# Tuning an antibody against a DUF2442 protein

The target is a DUF2442 domain-containing protein from the Bacteroidota/Chlorobiota group, possibly just one domain of it. The binder is an antibody Fv, with a heavy and a light chain.

Target sequence: MSKLLNTEITIVKYKIVPSKFGGNRLDLQIKLNGELRVTWTSSEVLIGMIKDIPAEGFPFSTIIKKVNDQHYEFT

Starting binder: VH: EVQLQQSGAELVKAGASVKLSCPASGLHFTYGDMHWVKQRPEQGLEWIGRIRPRYDDTKFDPKFQGKATITADTSSNTAYLQLSSLTSEDTAVYYCARAIVKYLEYWGQGTTLTVSS VL: DIQMTQSSSSFSVSLGDRVTITCKATEDISNKLAWYQQKPGSAPRLLISGASILMTGVPSRFSGSGSGKDYTLSITSLQTEDVATYYCQQYYSDGYTFGGGTKLEIK

A model of the two together, with the target as the first chain:
């Protein structure tokens, strides 16, 4: 995830997977420079944001930023 | 299912104020932004401003500074638009809209405001 | 302020036409552009984000292109349900702006 910060990417689809000790992992299929890649995060904010995006809202382009040195957001 | 169920039509006298509401359901209210958009009869869309409920942070188009106030109540998942010193130029449909990323993914049905003299 | 100009307020079109709607920004908006469709009596509908990313469920006859200040929405093989007003909108700055709209009308 950190290597993708402040870089424009396209989110193609996602999956939410239970993590080992409470909470969830967000797996993302992304497109970067025309290539499909997979990345993941445990960010509660990104998980909450992406769950609110309708199926019609995919794919979407975004820049993931760390806000106020606290959490990640799609921007 | 995400729903933005805006308050009903308003008829208000010039010089008064009005507060329009946009209750949201089916979403994580603090994980996105609430926007307000004006559309006068037979006219285009005008962005009024938005609130980031997570940060209680607002931004307005300069044309609406001093005219519009946007607030949010995280306990009721509701955004509000208040318009002051109403004139006939304020007669319009007012939409609330939800941005998860930046663009406006969900739209309310609109609230018609009519300002009478 | 970033202003958005749609040079044509309306087009007279025929079914099956290819239609191109233009949108010009006053400064480089780095493809942070959305297109919305609005039919009478209804709220706008998001069609395209990122200048060229077609939202799922939008017919493939719609496409978006452009860069910098100059952007286009294209409709190939126009259908009756495509008769609407189309708005561009920049989300590059913290203060959003819409274009003036382009209304499609059947000849």
């Amino acid at each position: 995830m950190s290597k993708l910060l402040n870089t424009e990417i396209t989110i193609v689809k996602y999956k939410i997977v239970p993590s080992k000790f409470g909470g969830n992992r967000l797996d993302l299929q992304i497109k970067l420079n025309g290539e499909l890649r997979v990345t993941w995060t445990s960010s509660e904010v990104l998980i909450g944001m992406i769950k609110d995006i309708p199926a019609e809202g995919f794919p979407f382009s975004t820049i993931i930023k760390k806000v106020n040195d606290q959490h990640y957001e799609f921007t | 299912e995400v729903q933005l169920q805006q308050s009903g039509a308003e008829l208000v006298k010039a010089g008064a104020s009005v507060k329009l509401s946009c209750p949201a359901s089916g979403l994580h209210f603090t994980y996105g932004d609430m926007h307000w958009v004006k559309q006068r009869p037979e006219q285009g869309l005008e962005w009024i401003g938005r609130i980031r409920p997570r940060y209680d942070d607002t931004k307005f188009d300069p044309k609406f500074q001093g005219k519009a106030t946007i607030t949010a109540d995280t306990s009721s998942n509701t955004a509000y638009l208040q318009l002051s010193s109403l004139t006939s130029e304020d007669t319009a449909v007012y939409y609330c809209a939800r941005a998860i990323v930046k663009y406006l993914e969900y739209w309310g049905q609109g609230t018609t405001l009519t300002v009478s003299s | 302020d970033i202003q958005m100009t749609q040079s044509s307020s309306s087009f007279s079109v025929s079914l099956g036409d290819r239609v191109t709607i233009t949108c010009k920004a006053t400064e480089d908006i780095s493809n942070k552009l959305a297109w919305y469709q609005q039919k009478p009596g209804s709220a706008p509908r998001l069609l395209i984000s990122g200048a060229s990313i077609l939202m799922t469920g939008v017919p493939s006859r719609f496409s978006g292109s452009g860069s910098g200040k100059d952007y286009t929405l294209s409709i190939t093989s126009l259908q009756t349900e495509d008769v609407a007003t189309y708005y561009c909108q920049q989300y590059y700055s913290d203060g959003y702006t819409f274009g003036g709209g382009t209304k499609l009308e059947i000849k």

The target site includes helical residues (V45, G48, M49, D52, A55 to G57), strand residues (T10, F60, S61, H71, E73 to T75) and loop residues (E8, I53, P54, F58, P59). Numbering is sequential along each chain and follows no antibody scheme.

Every structure and outcome here is a model's prediction, and none is a laboratory measurement. Each round mutates the parent sequence, meaning the best design so far, and is judged against it.

## Round 1: light Y96W

Problem: Light Y96, in CDR-L3, makes no steady contact with the target. What does a larger aromatic ring, Y96W, do here?

Solution: The mutation is predicted to be advantageous and joins the parent sequence. The tryptophan makes no steady contact either, and light T56 loses a backbone hydrogen bond to target E56, so the contacts do not explain the gain.

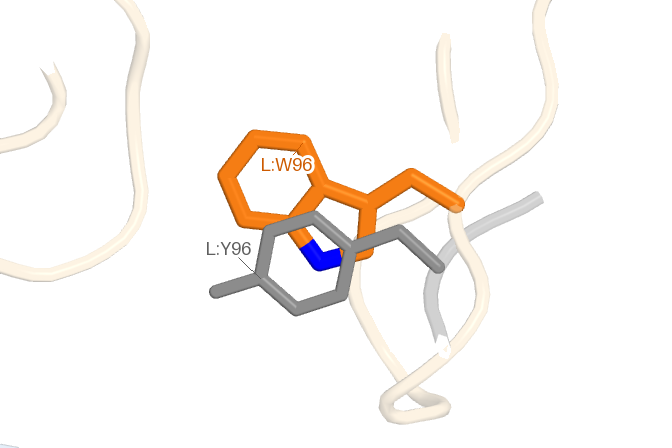
Light Y96W is shown with the old side chain in gray and the new in orange; target residues, blue in these close-ups, are too distant to be drawn. Only one of the repeated predictions is pictured each time, with dashes for its possible hydrogen bonds; some don't hold up in repeat predictions, and the text doesn't count them.

## Round 2: heavy R54I

Problem: Heavy R54, in CDR-H2, packs against target H71 and hydrogen-bonds to it. How does the hydrophobic replacement R54I fare?

Solution: By the model, this variant is less likely to bind, and it is dropped. Isoleucine only grazes H71, and neighboring heavy Y55 loses its own hydrogen bond to that residue. This polar patch probably needs the reach and hydrogen-bond donors of arginine.

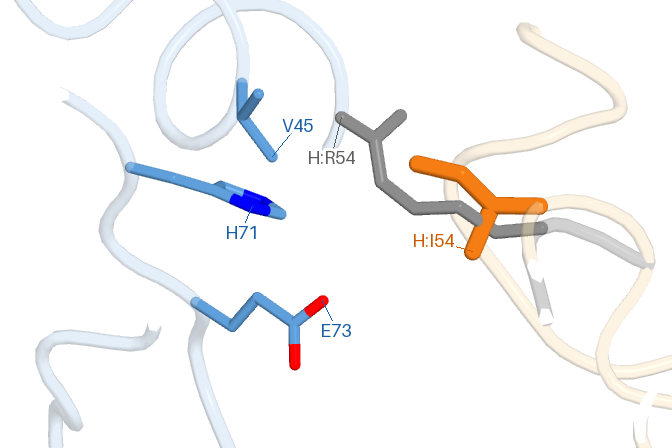
Heavy R54I is shown with target V45, H71 and E73.

## Round 3: heavy E105H

Problem: Heavy E105, in CDR-H3, rests against target P54. What follows when E105H exchanges the acid for a mostly neutral ring?

Solution: The change is predicted to be strongly advantageous and is carried forward. Histidine still rests on P54, while heavy Y103 gains a hydrogen bond to the backbone of target S61. Removing the charge is a plausible cause, since proline offers a carboxylate no partner and the target's acidic D52 and E56 are close in sequence.

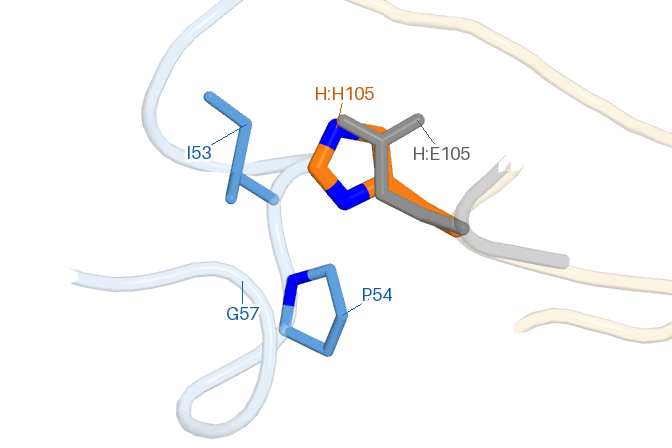
Heavy E105H is shown with target I53, P54 and G57.

## Round 4: heavy R54S, light K32F/M55I

Problem: Heavy R54 contacts target H71 and now forms a salt bridge with E73. Light K32, in CDR-L1, pairs with target E8, and light M55, in CDR-L2, lies against target G57 and F58. What happens with heavy R54S and light K32F/M55I together?

Solution: The combination is predicted to be severely damaging, so the parent sequence stays. The model cannot place the antibody with confidence, leaving no new contacts to interpret. Removing the positive partners of E8 and E73 may be responsible, but no mutation can be singled out.

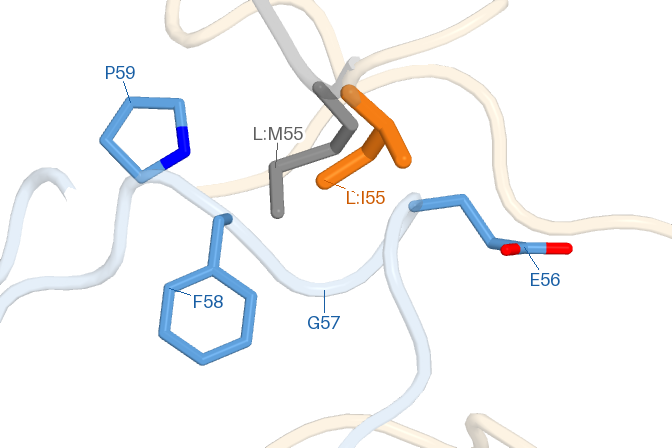
Light M55I is shown with target E56, G57, F58 and P59.

## Round 5: heavy G26N

Problem: Heavy G26, in CDR-H1, only brushes target D52. Does adding a polar side chain through G26N matter?

Solution: The model finds it tolerated, with no clear change, and it is not kept. Asparagine stays equally peripheral, although heavy Y55 stops packing against target E73. Position 26 seems too far out to contribute much.

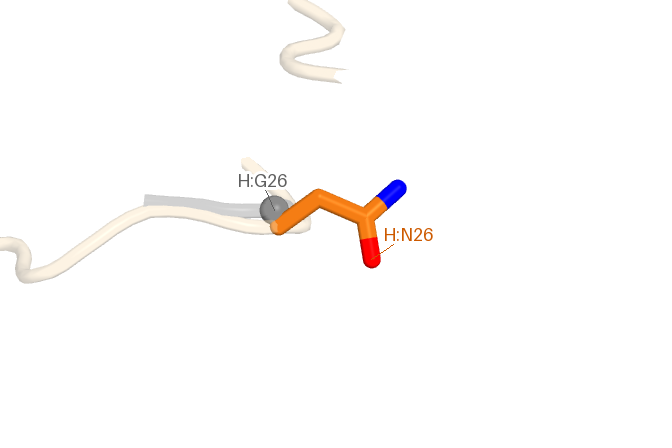
Heavy G26N is shown with no target residue near enough to draw.

## Round 6: heavy Y103P, light S49T/L54Y

Problem: Heavy Y103, in CDR-H3, packs against target F60 and hydrogen-bonds to the S61 backbone. Light framework residue S49 grazes target P59, and light L54, in CDR-L2, grazes F58 and P59. How does heavy Y103P with light S49T/L54Y compare?

Solution: This design is much less likely to bind, by the model, and is discarded. The proline has no steady target contact, and both light replacements remain marginal. Heavy V101 and K102 lose hold of target T75, while light T56 shifts from target A55 to E56. Proline may distort CDR-H3, though the mutations were not tested separately.

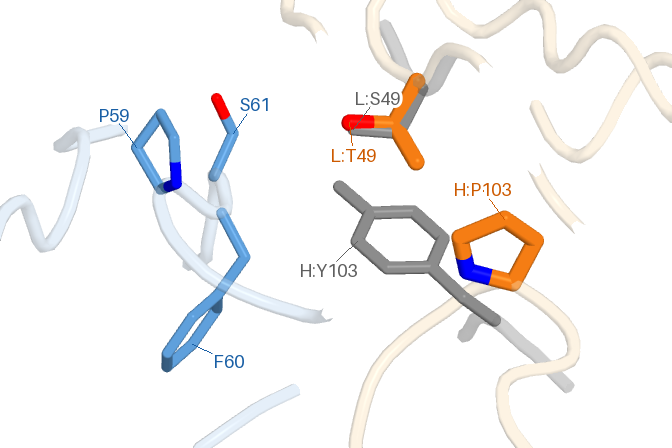
Heavy Y103P and light S49T are shown with target P59, F60 and S61.

## Round 7: light K32A

Problem: Light K32 forms a salt bridge with target E8. What is the effect of trimming it to a methyl group with K32A?

Solution: K32A is predicted to be damaging, and the lysine stays. Alanine makes no steady contact, and light T56 also stops packing against target A55. The charge pair with E8 therefore appears useful, which fits round 4 as well.

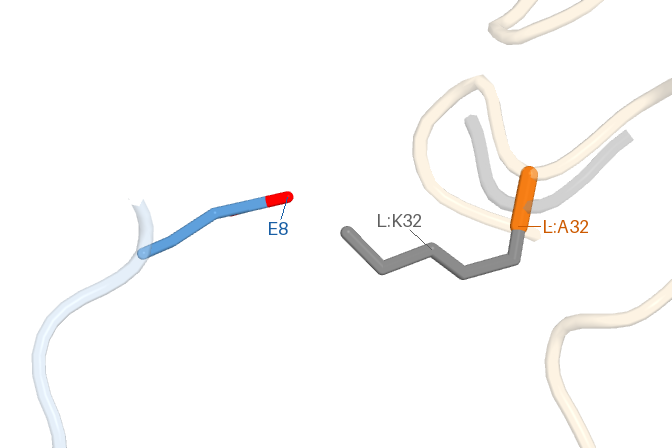
Light K32A is shown with target E8.

## Round 8: light T56V

Problem: Light T56, in CDR-L2, packs against target A55 and hydrogen-bonds to the F58 backbone through both its side chain and its own backbone. What happens when T56V keeps the shape but removes the hydroxyl?

Solution: Valine is predicted to be tolerated, performing about as well, and the parent sequence is unchanged. It packs against A55 and F58 and preserves the bond between backbones. The hydroxyl looks dispensable, perhaps because the added packing compensates.

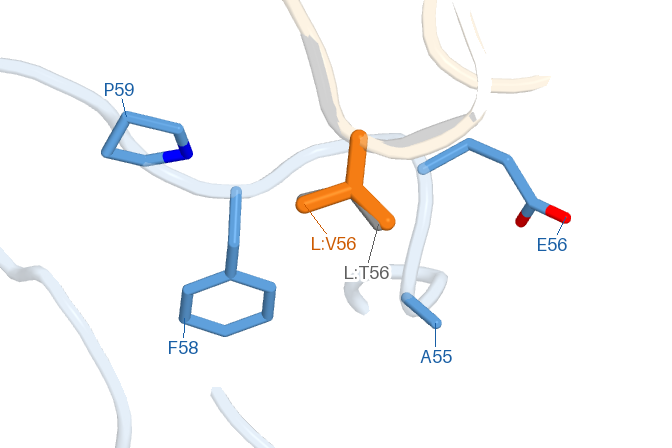
Light T56V is shown with target A55, E56, F58 and P59.

## Round 9: heavy Y103L, light I53L/M55Q

Problem: Heavy Y103 engages target F60 and the S61 backbone. In CDR-L2, light I53 touches target P59, and light M55 touches G57 and F58. What comes of heavy Y103L with light I53L/M55Q?

Solution: The model rates this design more likely to bind, and all three mutations enter the parent sequence. Light L53 spreads across target T10, P59 and F60, light Q55 hydrogen-bonds to the P59 backbone, and heavy H105 reaches target I53. Heavy L103, however, only skims F60, and heavy Y55 loses its bond to target H71 and its packing on E73. A closer CDR-L2 fit may outweigh those losses, but the credit belongs to the set.

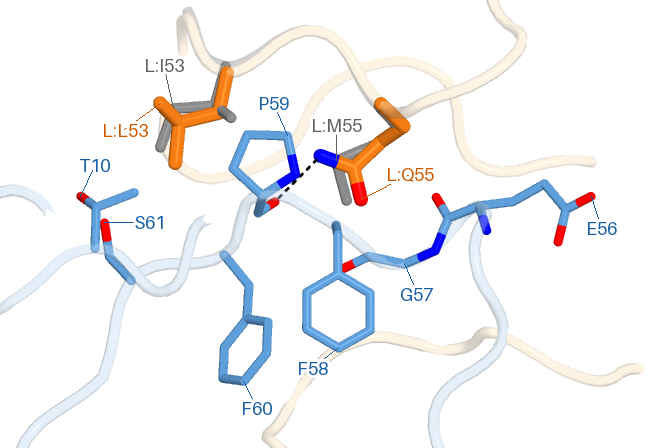
Light I53L/M55Q is shown with target T10 and residues E56 to S61.

## Round 10: heavy L27Y

Problem: Heavy L27, in CDR-H1, makes only glancing contact with target D52. How does the larger side chain of L27Y fare?

Solution: The prediction is that it is highly damaging, and it is rejected. Tyrosine does pack against D52, and heavy R98 gains a salt bridge there. Yet heavy H28 loses its bond to the target G48 backbone, heavy V101 leaves target T75, and heavy H105 leaves target I53. The ring may shift the heavy loops, so that new contacts cost established ones.

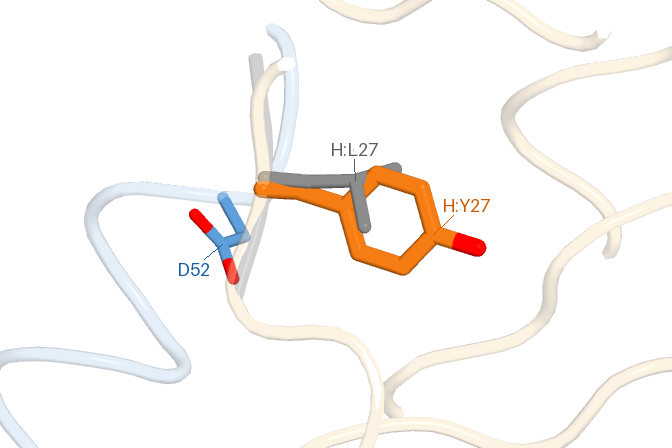
Heavy L27Y is shown with target D52.

## Round 11: heavy Y106F

Problem: Heavy Y106, in CDR-H3, packs against target P54 and hydrogen-bonds to the D52 backbone. What does removing its hydroxyl with Y106F do?

Solution: Binding becomes less likely, by the model, so tyrosine is retained. Phenylalanine keeps the P54 packing but cannot make the hydrogen bond, and heavy H28 loses its contacts with target G48. This hydroxyl probably helps seat the heavy chain against the helix.

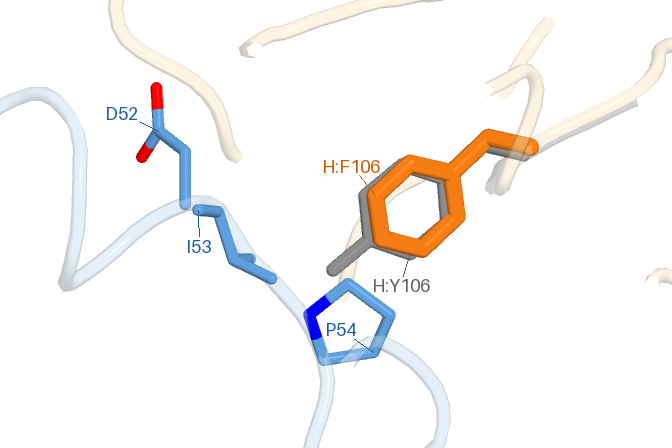
Heavy Y106F is shown with target D52, I53 and P54.

## Round 12: heavy H105L

Problem: Heavy H105 now lies against target I53, P54 and G57. How does an aliphatic side chain, H105L, compare?

Solution: Leucine is predicted to be advantageous and passes into the parent sequence. It touches the same residues, while heavy V101 gains target I53 and loses T75, and heavy I100 loses target M49. The progression from glutamate through histidine to leucine suggests that this nonpolar patch prefers a nonpolar partner.

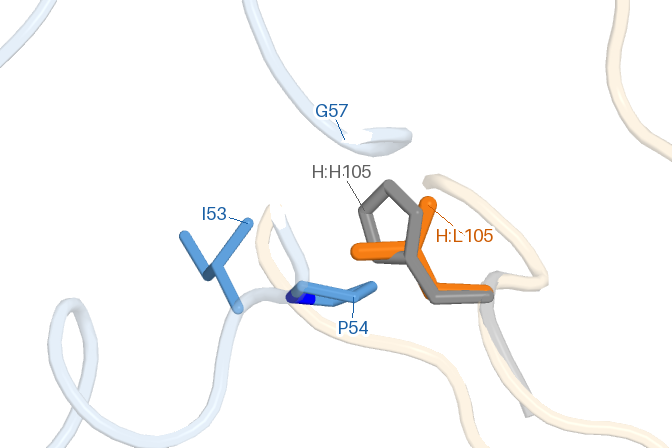
Heavy H105L is shown with target I53, P54 and G57.

## Round 13: light T56Q

Problem: Light T56 packs against target A55 and hydrogen-bonds to the backbones of A55 and F58. What changes with the longer polar side chain of T56Q?

Solution: Little changes, as the mutation is predicted to be tolerated, and it is not adopted. Like valine, glutamine packs against A55 and F58 and keeps only the backbone-to-backbone bond with F58. This position seems to work mainly through its main chain.

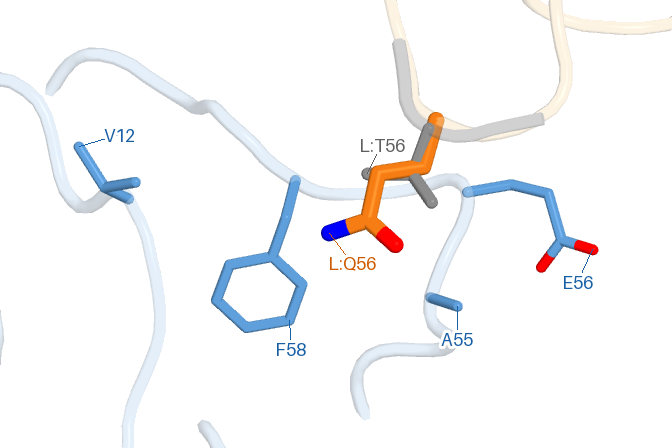
Light T56Q is shown with target V12, A55, E56 and F58.

## Round 14: light Q55K

Problem: Light Q55 hydrogen-bonds to the backbones of target E56, G57 and P59. What does a positive charge, Q55K, do here?

Solution: Lysine is about as likely to bind, by the model, and glutamine remains. It keeps the bonds to G57 and P59 and packs against G57. Light S49 loses its bond to the P59 backbone, light T56 its packing on target A55, and heavy L105 its contact with G57. Either long hydrogen-bond donor apparently suits this stretch of backbone.

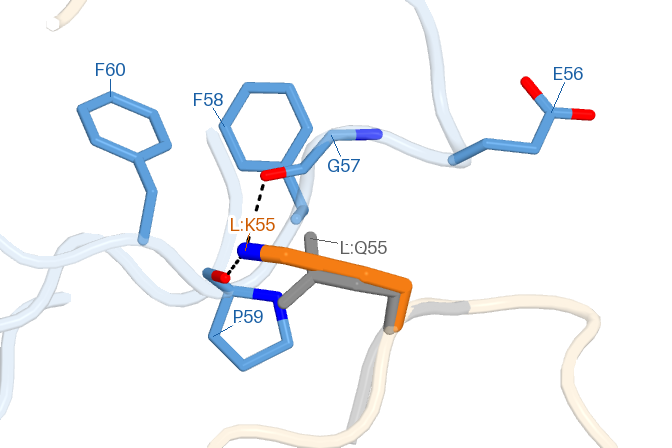
Light Q55K is shown with target residues E56 to F60.

## Round 15: heavy V101W

Problem: Heavy V101, in CDR-H3, sits against hydrophobic target residues I53, F60 and F74. What happens when V101W places a much larger ring there?

Solution: A strongly damaging effect is predicted, and valine is kept. Tryptophan touches F60, F74 and T75 but no longer I53. Although heavy I100 regains target M49, heavy R54 loses its salt bridge with target E73 and light L53 leaves target T10. The ring is probably too large to nest here without displacing other contacts.

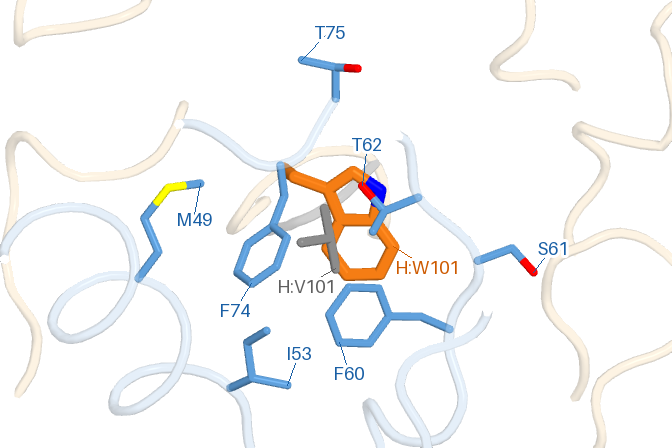
Heavy V101W is shown with target residues including I53, F60, F74 and T75.

## Round 16: heavy Y31K/Y55W/L103F

Problem: Heavy Y31, in CDR-H1, lies against target G48 and M49. Heavy Y55, in CDR-H2, hydrogen-bonds to target E73, and heavy L103 skims target G57 and F60. How does Y31K/Y55W/L103F fare?

Solution: The model finds this variant far less likely to bind, and it is set aside. Heavy F103 packs against F60, but heavy K31 only grazes target V45 and M49, and heavy W55 has no steady contact. Heavy H28 also loses target G48, and heavy V101 loses target I53. Giving up both tyrosines plausibly hurts, though their separate effects are unknown.

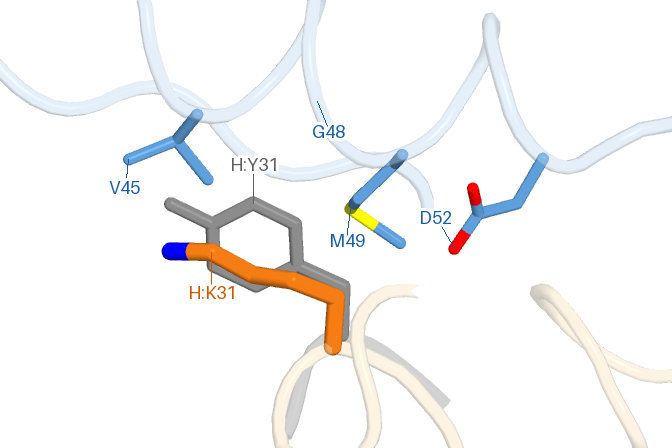
Heavy Y31K is shown with target V45, G48, M49 and D52.

## The resulting design

The best design comes from round 12 and carries heavy Y103L/E105L and light I53L/M55Q/Y96W. By the model, it is far more likely to bind than the start, and its interface is predicted with confidence.

Final binder: VH: EVQLQQSGAELVKAGASVKLSCPASGLHFTYGDMHWVKQRPEQGLEWIGRIRPRYDDTKFDPKFQGKATITADTSSNTAYLQLSSLTSEDTAVYYCARAIVKLLLYWGQGTTLTVSS VL: DIQMTQSSSSFSVSLGDRVTITCKATEDISNKLAWYQQKPGSAPRLLISGASLLQTGVPSRFSGSGSGKDYTLSITSLQTEDVATYYCQQYYSDGWTFGGGTKLEIK

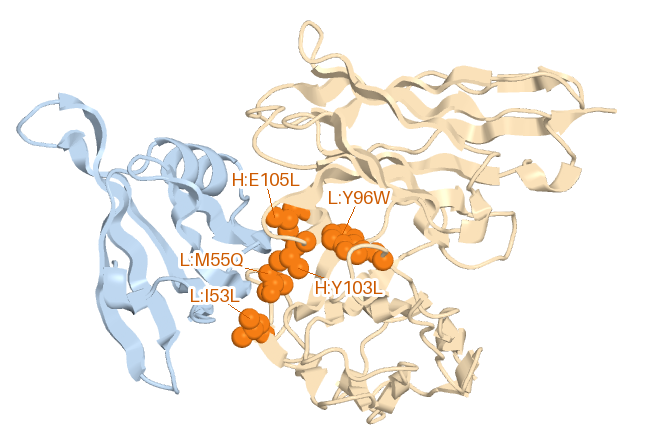
The final complex is shown with the target in pale blue, the binder in pale orange and side chains that differ from the start as orange spheres.

## What this target wants

The predictions favor moderately sized hydrophobic side chains at the center: valine at heavy 101 against target I53, F60 and F74, and leucine at heavy 105 against I53, P54 and G57. Leucine at light 53 covers target T10, P59 and F60, though it was tested only in combination.

Around that center, they favor positive charges at light 32 and heavy 54, facing target E8 and E73, and tyrosine at heavy 106 to reach the D52 backbone. Heavy H28 and Y31 hold the target helix, and heavy Y55 bonds to E73, although none was mutated alone. Light 55 accepts glutamine or lysine as a donor to the target backbone, while light 56 accepts threonine, valine or glutamine.

The predictions disfavor an acid at heavy 105, bulky rings at heavy 27 or 101, loss of either salt bridge or the heavy Y106 hydroxyl, and possibly proline at heavy 103.